The target was a DUF1508 domain-containing protein from Nostocaceae.

Target sequence: MKEYKTKHGGYKIETTELPDGAVDVHVGKQSFLKTTWASPSTKTFNNHTQAVSHAKNAIDNGEIDSVF

Starting antibody Fv, numbered sequentially along each chain: VH: QVQLVQSGAEVKKPGASVKVSCKASGYTFTKYDIHWVRQAPGQGLEWMGRIDPGDGETKYAPRLQDRVTMTRDTSTSTVYMELSSLRSEDTAVYYCARDGPNGELYWGQGTTVTVSS VL: DVVMTQSPLSLPVTLGQPASISCKSSQSLVDDDGFTYLNWFQQRPGQSPRRLIYEASDRVSGVPDRFSGSGSGTDFTLKISRVEAEDVGVYYCMQDKHLPATFGQGTRLEIK

Backbone model:
Amino acid sequence: MKEYKTKHGGYKIETTELPDGAVDVHVGKQSFLKTTWASPSTKTFNNHTQAVSHAKNAIDNGEIDSVF
Amino acid sequence: QVQLVQSGAEVKKPGASVKVSCKASGYTFTKYDIHWVRQAPGQGLEWMGRIDPGDGETKYAPRLQDRVTMTRDTSTSTVYMELSSLRSEDTAVYYCARDGPNGELYWGQGTTVTVSS
Amino acid sequence: DVVMTQSPLSLPVTLGQPASISCKSSQSLVDDDGFTYLNWFQQRPGQSPRRLIYEASDRVSGVPDRFSGSGSGTDFTLKISRVEAEDVGVYYCMQDKHLPATFGQGTRLEIK
């Protein structure tokens, strides 16, 4: 699976499989007519599940606000 | 706690301009968009536009684009909405609202603008 | 502009009974990202509007669970399972996918 999209806590979450098999993740902050994207991590992940879990944790514990 | 405090009521003549302020507190001003929505007496809601206080980027409703300007002052955590060439149909309550996560919106108290000859 | 059409425009309801409000958009509100850009707002008499529902069905924090949203594409519904006295007001659907963001005409809910 090359790309996975979901949502959590009012944010969008998108994960992408890179050519080497690592997974990258971005979190989307939604505004009317606009989504602003940021990465919650400087590192990649082994799979989509781990990438999504990291994003959800950053959202739930408030760390995500600092990356925007 | 998040708070948006708007400037007071205005009475204007047709052809004039009005500038409404919205002072934000209780959060990092540059991190959330501010929207302006107006409501004519006894009428529904009209989205006018938004401003990103971080870089000043704006998006306006096309039918107001020629008459509306939104700005911000990060040193005072204040956004402004200016509407020029006023007409009687611009009589309304003007609201600012902060966009945010979890679907939350925080609203100012509203500013009544009356345009009459 | 995307036209948001609500029905009914006036909704008298007996206290404790369910209420249902329909909203139809002139264009699809679902994007390739899988999100549905449909919101419901409540405006009580003399107050600022309040968002109740975002993304068609997600309740804003603090909104009672008697409010629920459903629908897809262009047809949406807000339901109140048991109307309470504080539910009196005007309800608006609103789309935020297409420029400009647009509201429906409003549905005035009253206790009869």

All structures and effects on binding described here were computed by a predictive model, and none was measured in a laboratory.

## Variant 1

With VH H35→L/N102→G and VL E55→Y, predicted binding was about the same as for the starting design, which remained the template. VH L35 lay against target F32 but lacked the histidine's hydrogen bond to target S31, while VH G102 kept the backbone hydrogen bond to target G9. VL Y55 still touched target K7, without the glutamate's salt bridge. The lost polar contacts therefore seemed dispensable or compensated in this setting.

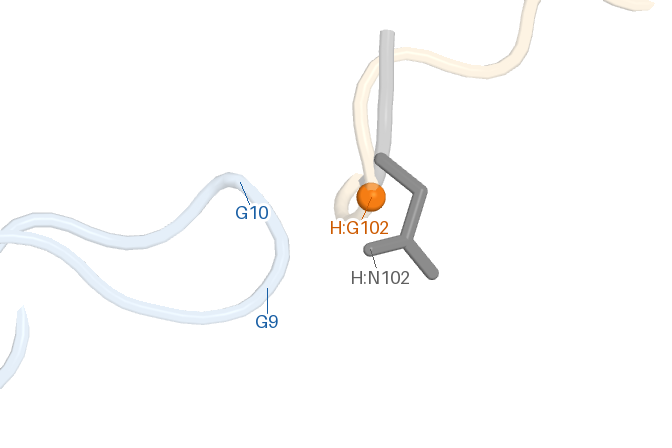
VH N102→G beside target G9 and G10, with the old residue in gray, the new one in orange and the target in blue. Each close-up shows one of several predicted models, with close polar atoms joined by dashes; the discussion ignores those that don't recur across predictions.

## Variant 2

VH D99→E and VL D33→F/F35→I gave a far better predicted binder, which became the template. VL D33 had formed a salt bridge with target K12, whereas the phenylalanine spread across target K5, T6, K12, I13, E14 and W37. The longer VH E99 kept the hydrogen bonds to target S31 and the F32 backbone and added packing against F32. VL I35 preserved contact with target K7 and K12, and VL D32 gained a salt bridge to target K5. Covering the nonpolar parts of the target's strands with a ring plausibly helped, although no mutation was tested alone.

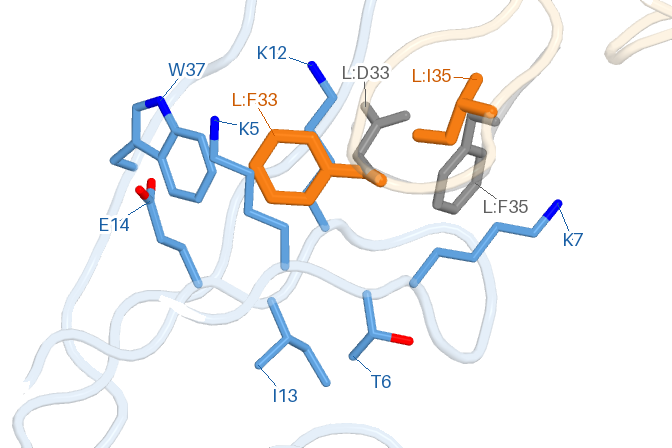
VL D33→F/F35→I near target K5, K7, K12 and W37, with the old binder superimposed on the new pose.

## Variant 3

The combination of VH D52→Q/E99→I and VL Y37→Q was predicted to bind far more weakly than the template. VH I99 still lay against target S31 and F32, but its hydrocarbon side chain could not replace the glutamate's hydrogen bonds. VH Q52 lost the salt bridge to target K34, and VL Q37 lost both the hydrogen bond to target K12 and close contact with Q30. The accumulated polar losses probably contributed.

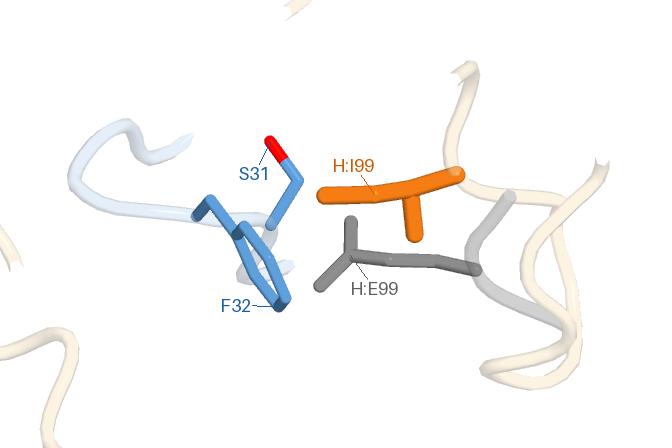
VH E99→I beside target S31 and F32.

## Variant 4

VL D31→T/D96→S/A101→R underperformed the template in silico by a wide margin. In the template, VL D31 paired with target K12, VL D96 rested against target F32 and L33, and VL A101 grazed L33. The variant could not be placed reliably on the target, so its contacts were unknown. Removing a charge partner and putting a bulky cation near a hydrophobic loop were only possible explanations.

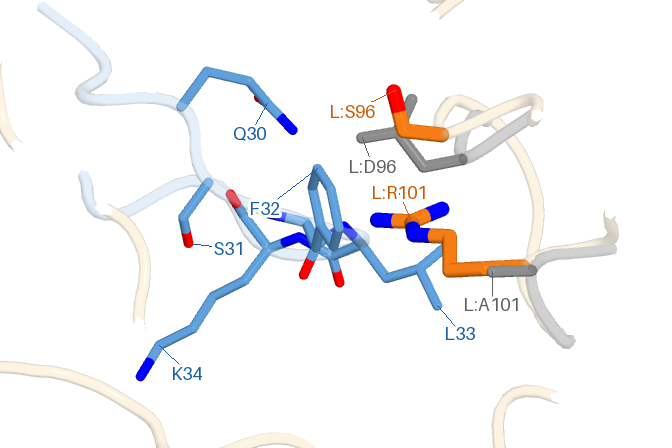
VL D96→S/A101→R near target Q30 to K34, with the variant superimposed on the template's pose.

## Variant 5

VH D52→I and VL G34→D/A101→P were together expected neither to help nor to hurt, and the template was retained. VH I52 gave up the salt bridge to target K34, VL D34 kept the backbone hydrogen bond to target K7, and VL P101 met target L33 more fully than alanine had. Either that salt bridge mattered little or another change, such as the proline's packing, offset its loss.

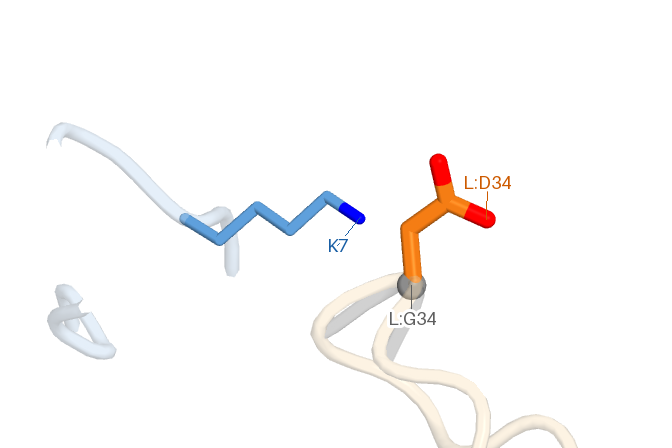
VL G34→D beside target K7.

## Variant 6

Introducing VL D31→K/N39→W/D96→E produced a much poorer predicted binder. No dependable arrangement of the complex emerged, leaving only the template's contacts as a guide. VL D31 had formed a salt bridge with target K12, which a lysine might instead repel. VL N39 and D96 both bordered target F32, where larger side chains might have caused crowding.

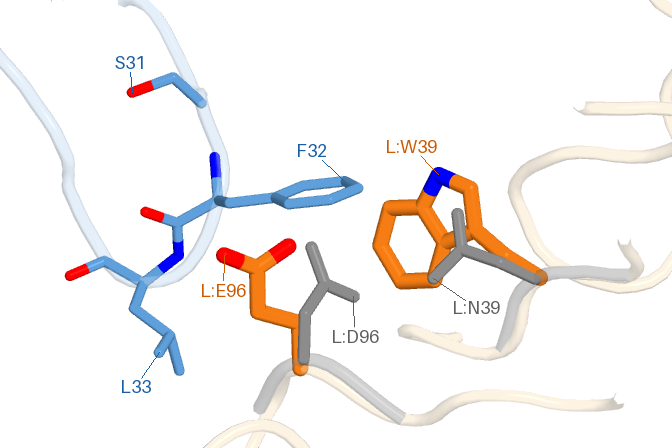
VL N39→W/D96→E near target S31, F32 and L33, with the variant overlaid on the template's pose.

## Variant 7

The variant carrying VH D33→S and VL D96→S/K97→N underperformed in silico. VH S33 lost the salt bridge to target K34, although VH E57 formed one instead. VL S96 retained contact with target F32 but not L33, and VL position 97 stayed marginal to the interface. The substitute salt bridge apparently did not make up for what was lost.

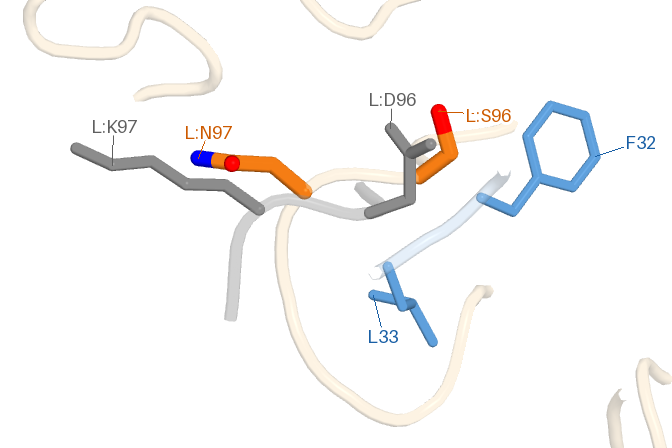
VL D96→S/K97→N beside target F32 and L33.

## Variant 8

VL F33→N/I35→L/L99→I was expected to hurt binding greatly. VL N33 formed hydrogen bonds to the backbone of target T6 and I13, but of the ring's broad packing only the contact with target K12 survived. VL L35 touched the same lysines as before, and VL I99 made no consistent contact. The binder also shifted, and VH E99 no longer lay against target F32. This suggested that a small polar residue could not replace the ring's coverage, even with new hydrogen bonds.

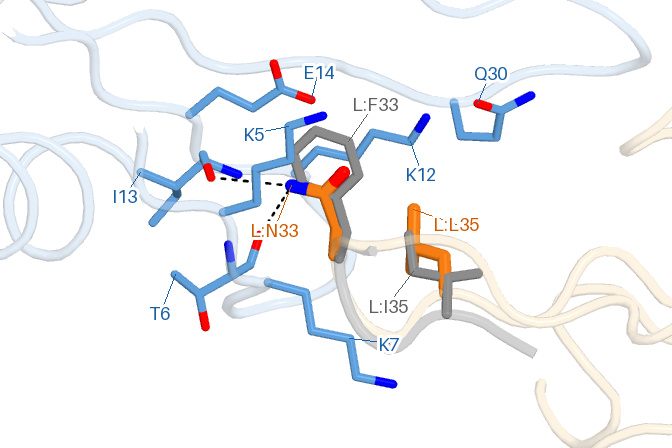
VL F33→N/I35→L among target K5, T6, K7, K12, I13 and E14.

## Variant 9

With VH D52→E and VL F33→W/M94→F, the Fv outperformed the template in silico and replaced it. VL W33 covered much the same surface as the phenylalanine and added a hydrogen bond to the backbone of target I13, as an indole NH can. VH E52 maintained the salt bridge to target K34, VL F94 took over the methionine's contact with target F32, and VL A101 settled against target L33. Combining aromatic coverage with a hydrogen bond was a plausible benefit, but the mutations' contributions could not be separated.

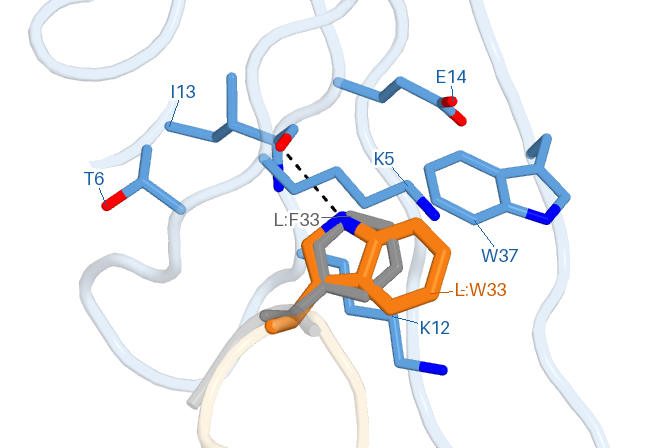
VL F33→W among target K5, T6, K12, I13, E14 and W37.

## Variant 10

VL G34→S/E55→W/H98→S was predicted to bind much more weakly than the new template. VL S34 lost the glycine's backbone hydrogen bond to target K7, while VL W55 exchanged the salt bridge with that lysine for packing against target K7, G10, Y11 and Q30. VL position 98 remained peripheral. Since variant 1 had tolerated losing this salt bridge, the likelier causes were the change at VL G34, the tryptophan's bulk, or the combined loss of polar contacts to target K7.

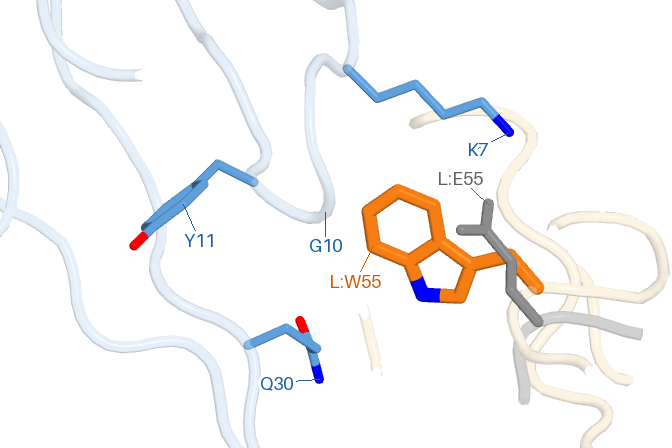
VL E55→W near target K7, G10, Y11 and Q30.

## Variant 11

VH E52→D and VL N39→H/F94→M yielded a poorer predicted binder. The restored VH D52 and VL M94 still engaged target K34 and F32, respectively, while VL H39 made no stable contact. Elsewhere, VH R50 lost its hydrogen bond to the target F32 backbone, and VL E55 its salt bridge to target K7. Contacts at the mutated sites did not readily explain the decline, and the histidine prevented a clean test of the reversions.

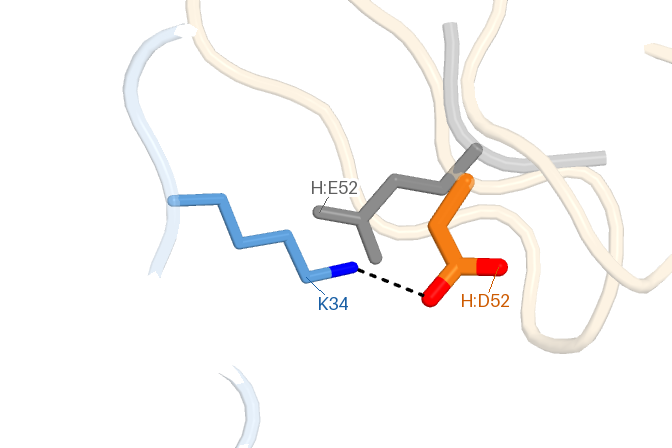
VH E52→D beside target K34.

## Variant 12

Together, VH E52→Y and VL Y37→T/N39→Y were expected to hurt severely. VH Y52 only brushed target K34, and the short VL T37 lost the tyrosine's contacts with target K12 and Q30. VL Y39 gained packing against target F32, but VH R50 lost its hydrogen bonds to the backbone of target F32 and L33. The added aromatic contact seemed insufficient to offset these losses.

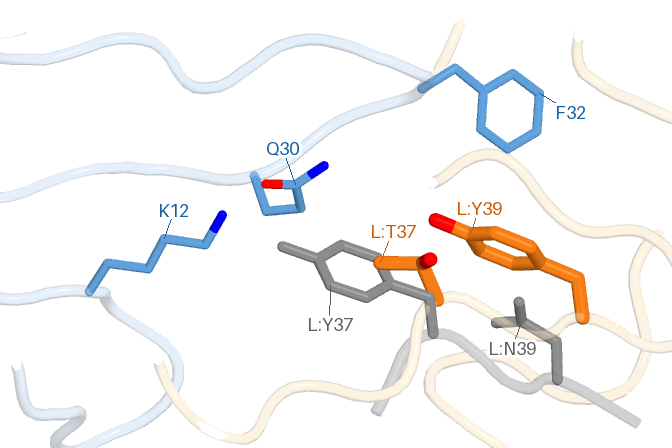
VL Y37→T/N39→Y near target K12, Q30 and F32.

## Variant 13

The Fv bearing VH E99→D and VL D32→S/N39→H greatly underperformed in silico. VH D99 kept its interactions with target F32 but no longer lay against S31. VL S32 replaced the salt bridge and packing at target K5 with a hydrogen bond, and VL H39 touched target F32. Shorter reach and lost charge pairing may both have mattered, though the contact changes were modest for so large a decline.

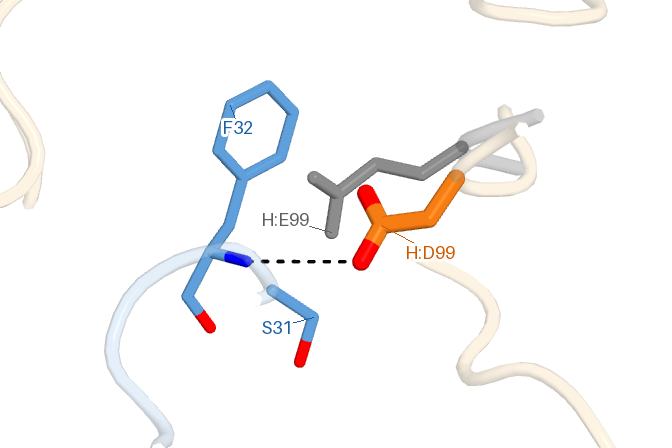
VH E99→D beside target S31 and F32.

## Variant 14

VH D33→Q and VL W33→F/N39→W made a far poorer predicted binder. VH Q33 traded the salt bridge with target K34 for hydrogen bonds to target S31 and the F32 backbone. VL F33 lacked the indole's bond to target I13, and VL W39 found no lasting partner on the target. VH W47 and R50 also lost their contacts with target L33. Because phenylalanine had served well at VL position 33 earlier, the other mutations probably accounted for much of the decline.

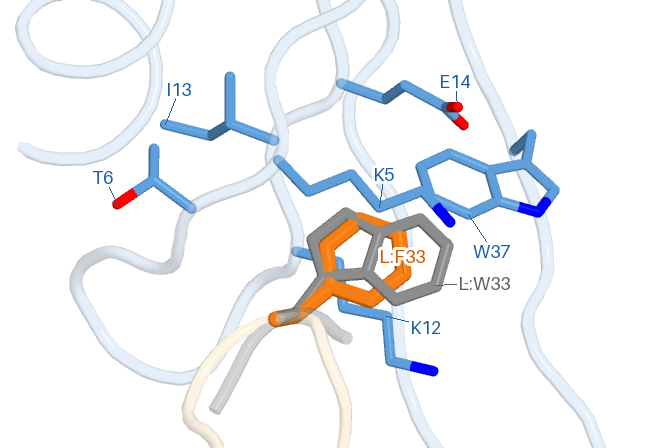
VL W33→F among target K5, T6, K12, I13, E14 and W37.

## Variant 15

With VH E52→Y and VL Y37→N/E55→M, the Fv was predicted to bind far more weakly. VH Y52 and VL M55 lost the salt bridges to target K34 and K7, respectively, and VL N37 formed a hydrogen bond to target Q30 instead of K12. Each salt bridge had earlier been removed without a net penalty, which pointed to the loss of VL Y37 or to a cumulative effect.

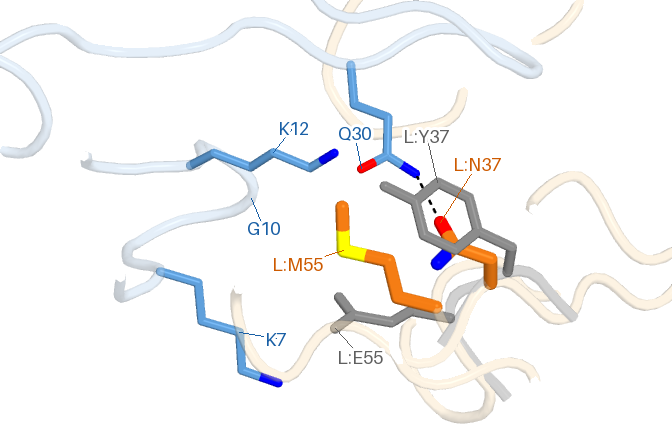
VL Y37→N/E55→M near target K7, G10, K12 and Q30.

## The final design and the target's preferences

Variant 9 was the best design overall and was predicted to bind far more tightly than the starting Fv. It carried VH D52→E/D99→E and VL D33→W/F35→I/M94→F.

Final sequence: VH: QVQLVQSGAEVKKPGASVKVSCKASGYTFTKYDIHWVRQAPGQGLEWMGRIEPGDGETKYAPRLQDRVTMTRDTSTSTVYMELSSLRSEDTAVYYCAREGPNGELYWGQGTTVTVSS VL: DVVMTQSPLSLPVTLGQPASISCKSSQSLVDDWGITYLNWFQQRPGQSPRRLIYEASDRVSGVPDRFSGSGSGTDFTLKISRVEAEDVGVYYCFQDKHLPATFGQGTRLEIK

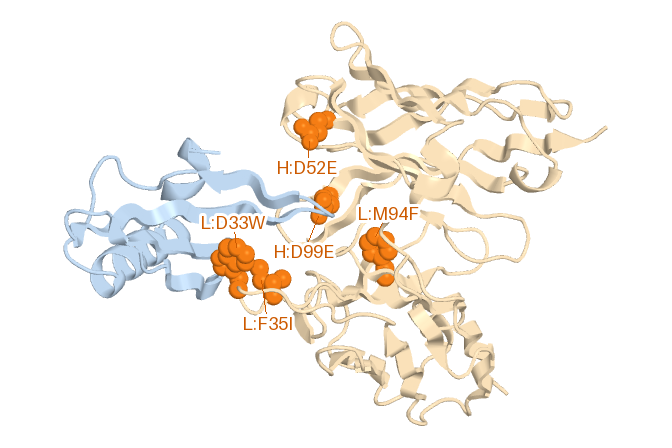
The final complex, with the target in pale blue, the binder in pale orange and side chains that differ from the start as orange spheres.

On the target's strands, the predictions favored a large aromatic residue at VL position 33, covering the surface around target K5, K12 and W37. The best design used tryptophan, which also bonded to the target I13 backbone. Around it, acidic VL D31, D32 and E55 paired with target K12, K5 and K7, while VL Y37 and the VL G34 backbone formed hydrogen bonds to target K12 and K7.

At the target's F32 and L33 loop, the predictions favored nonpolar packing from residues such as VH W47 and VL F94, together with hydrogen bonds to the loop backbone from VH R50 and a glutamate at VH position 99. Acidic VH D33 and E52 met the adjacent target K34.

The charges at VH position 52 and VL position 55 appeared replaceable in some settings. The predictions disfavored variants that put a small polar residue at VL position 33, replaced VL Y37 or VH E99, removed the acids at VL D31, VL D32 or VH D33, or enlarged VL N39. Since mutations always came in groups, each of these preferences remained an inference.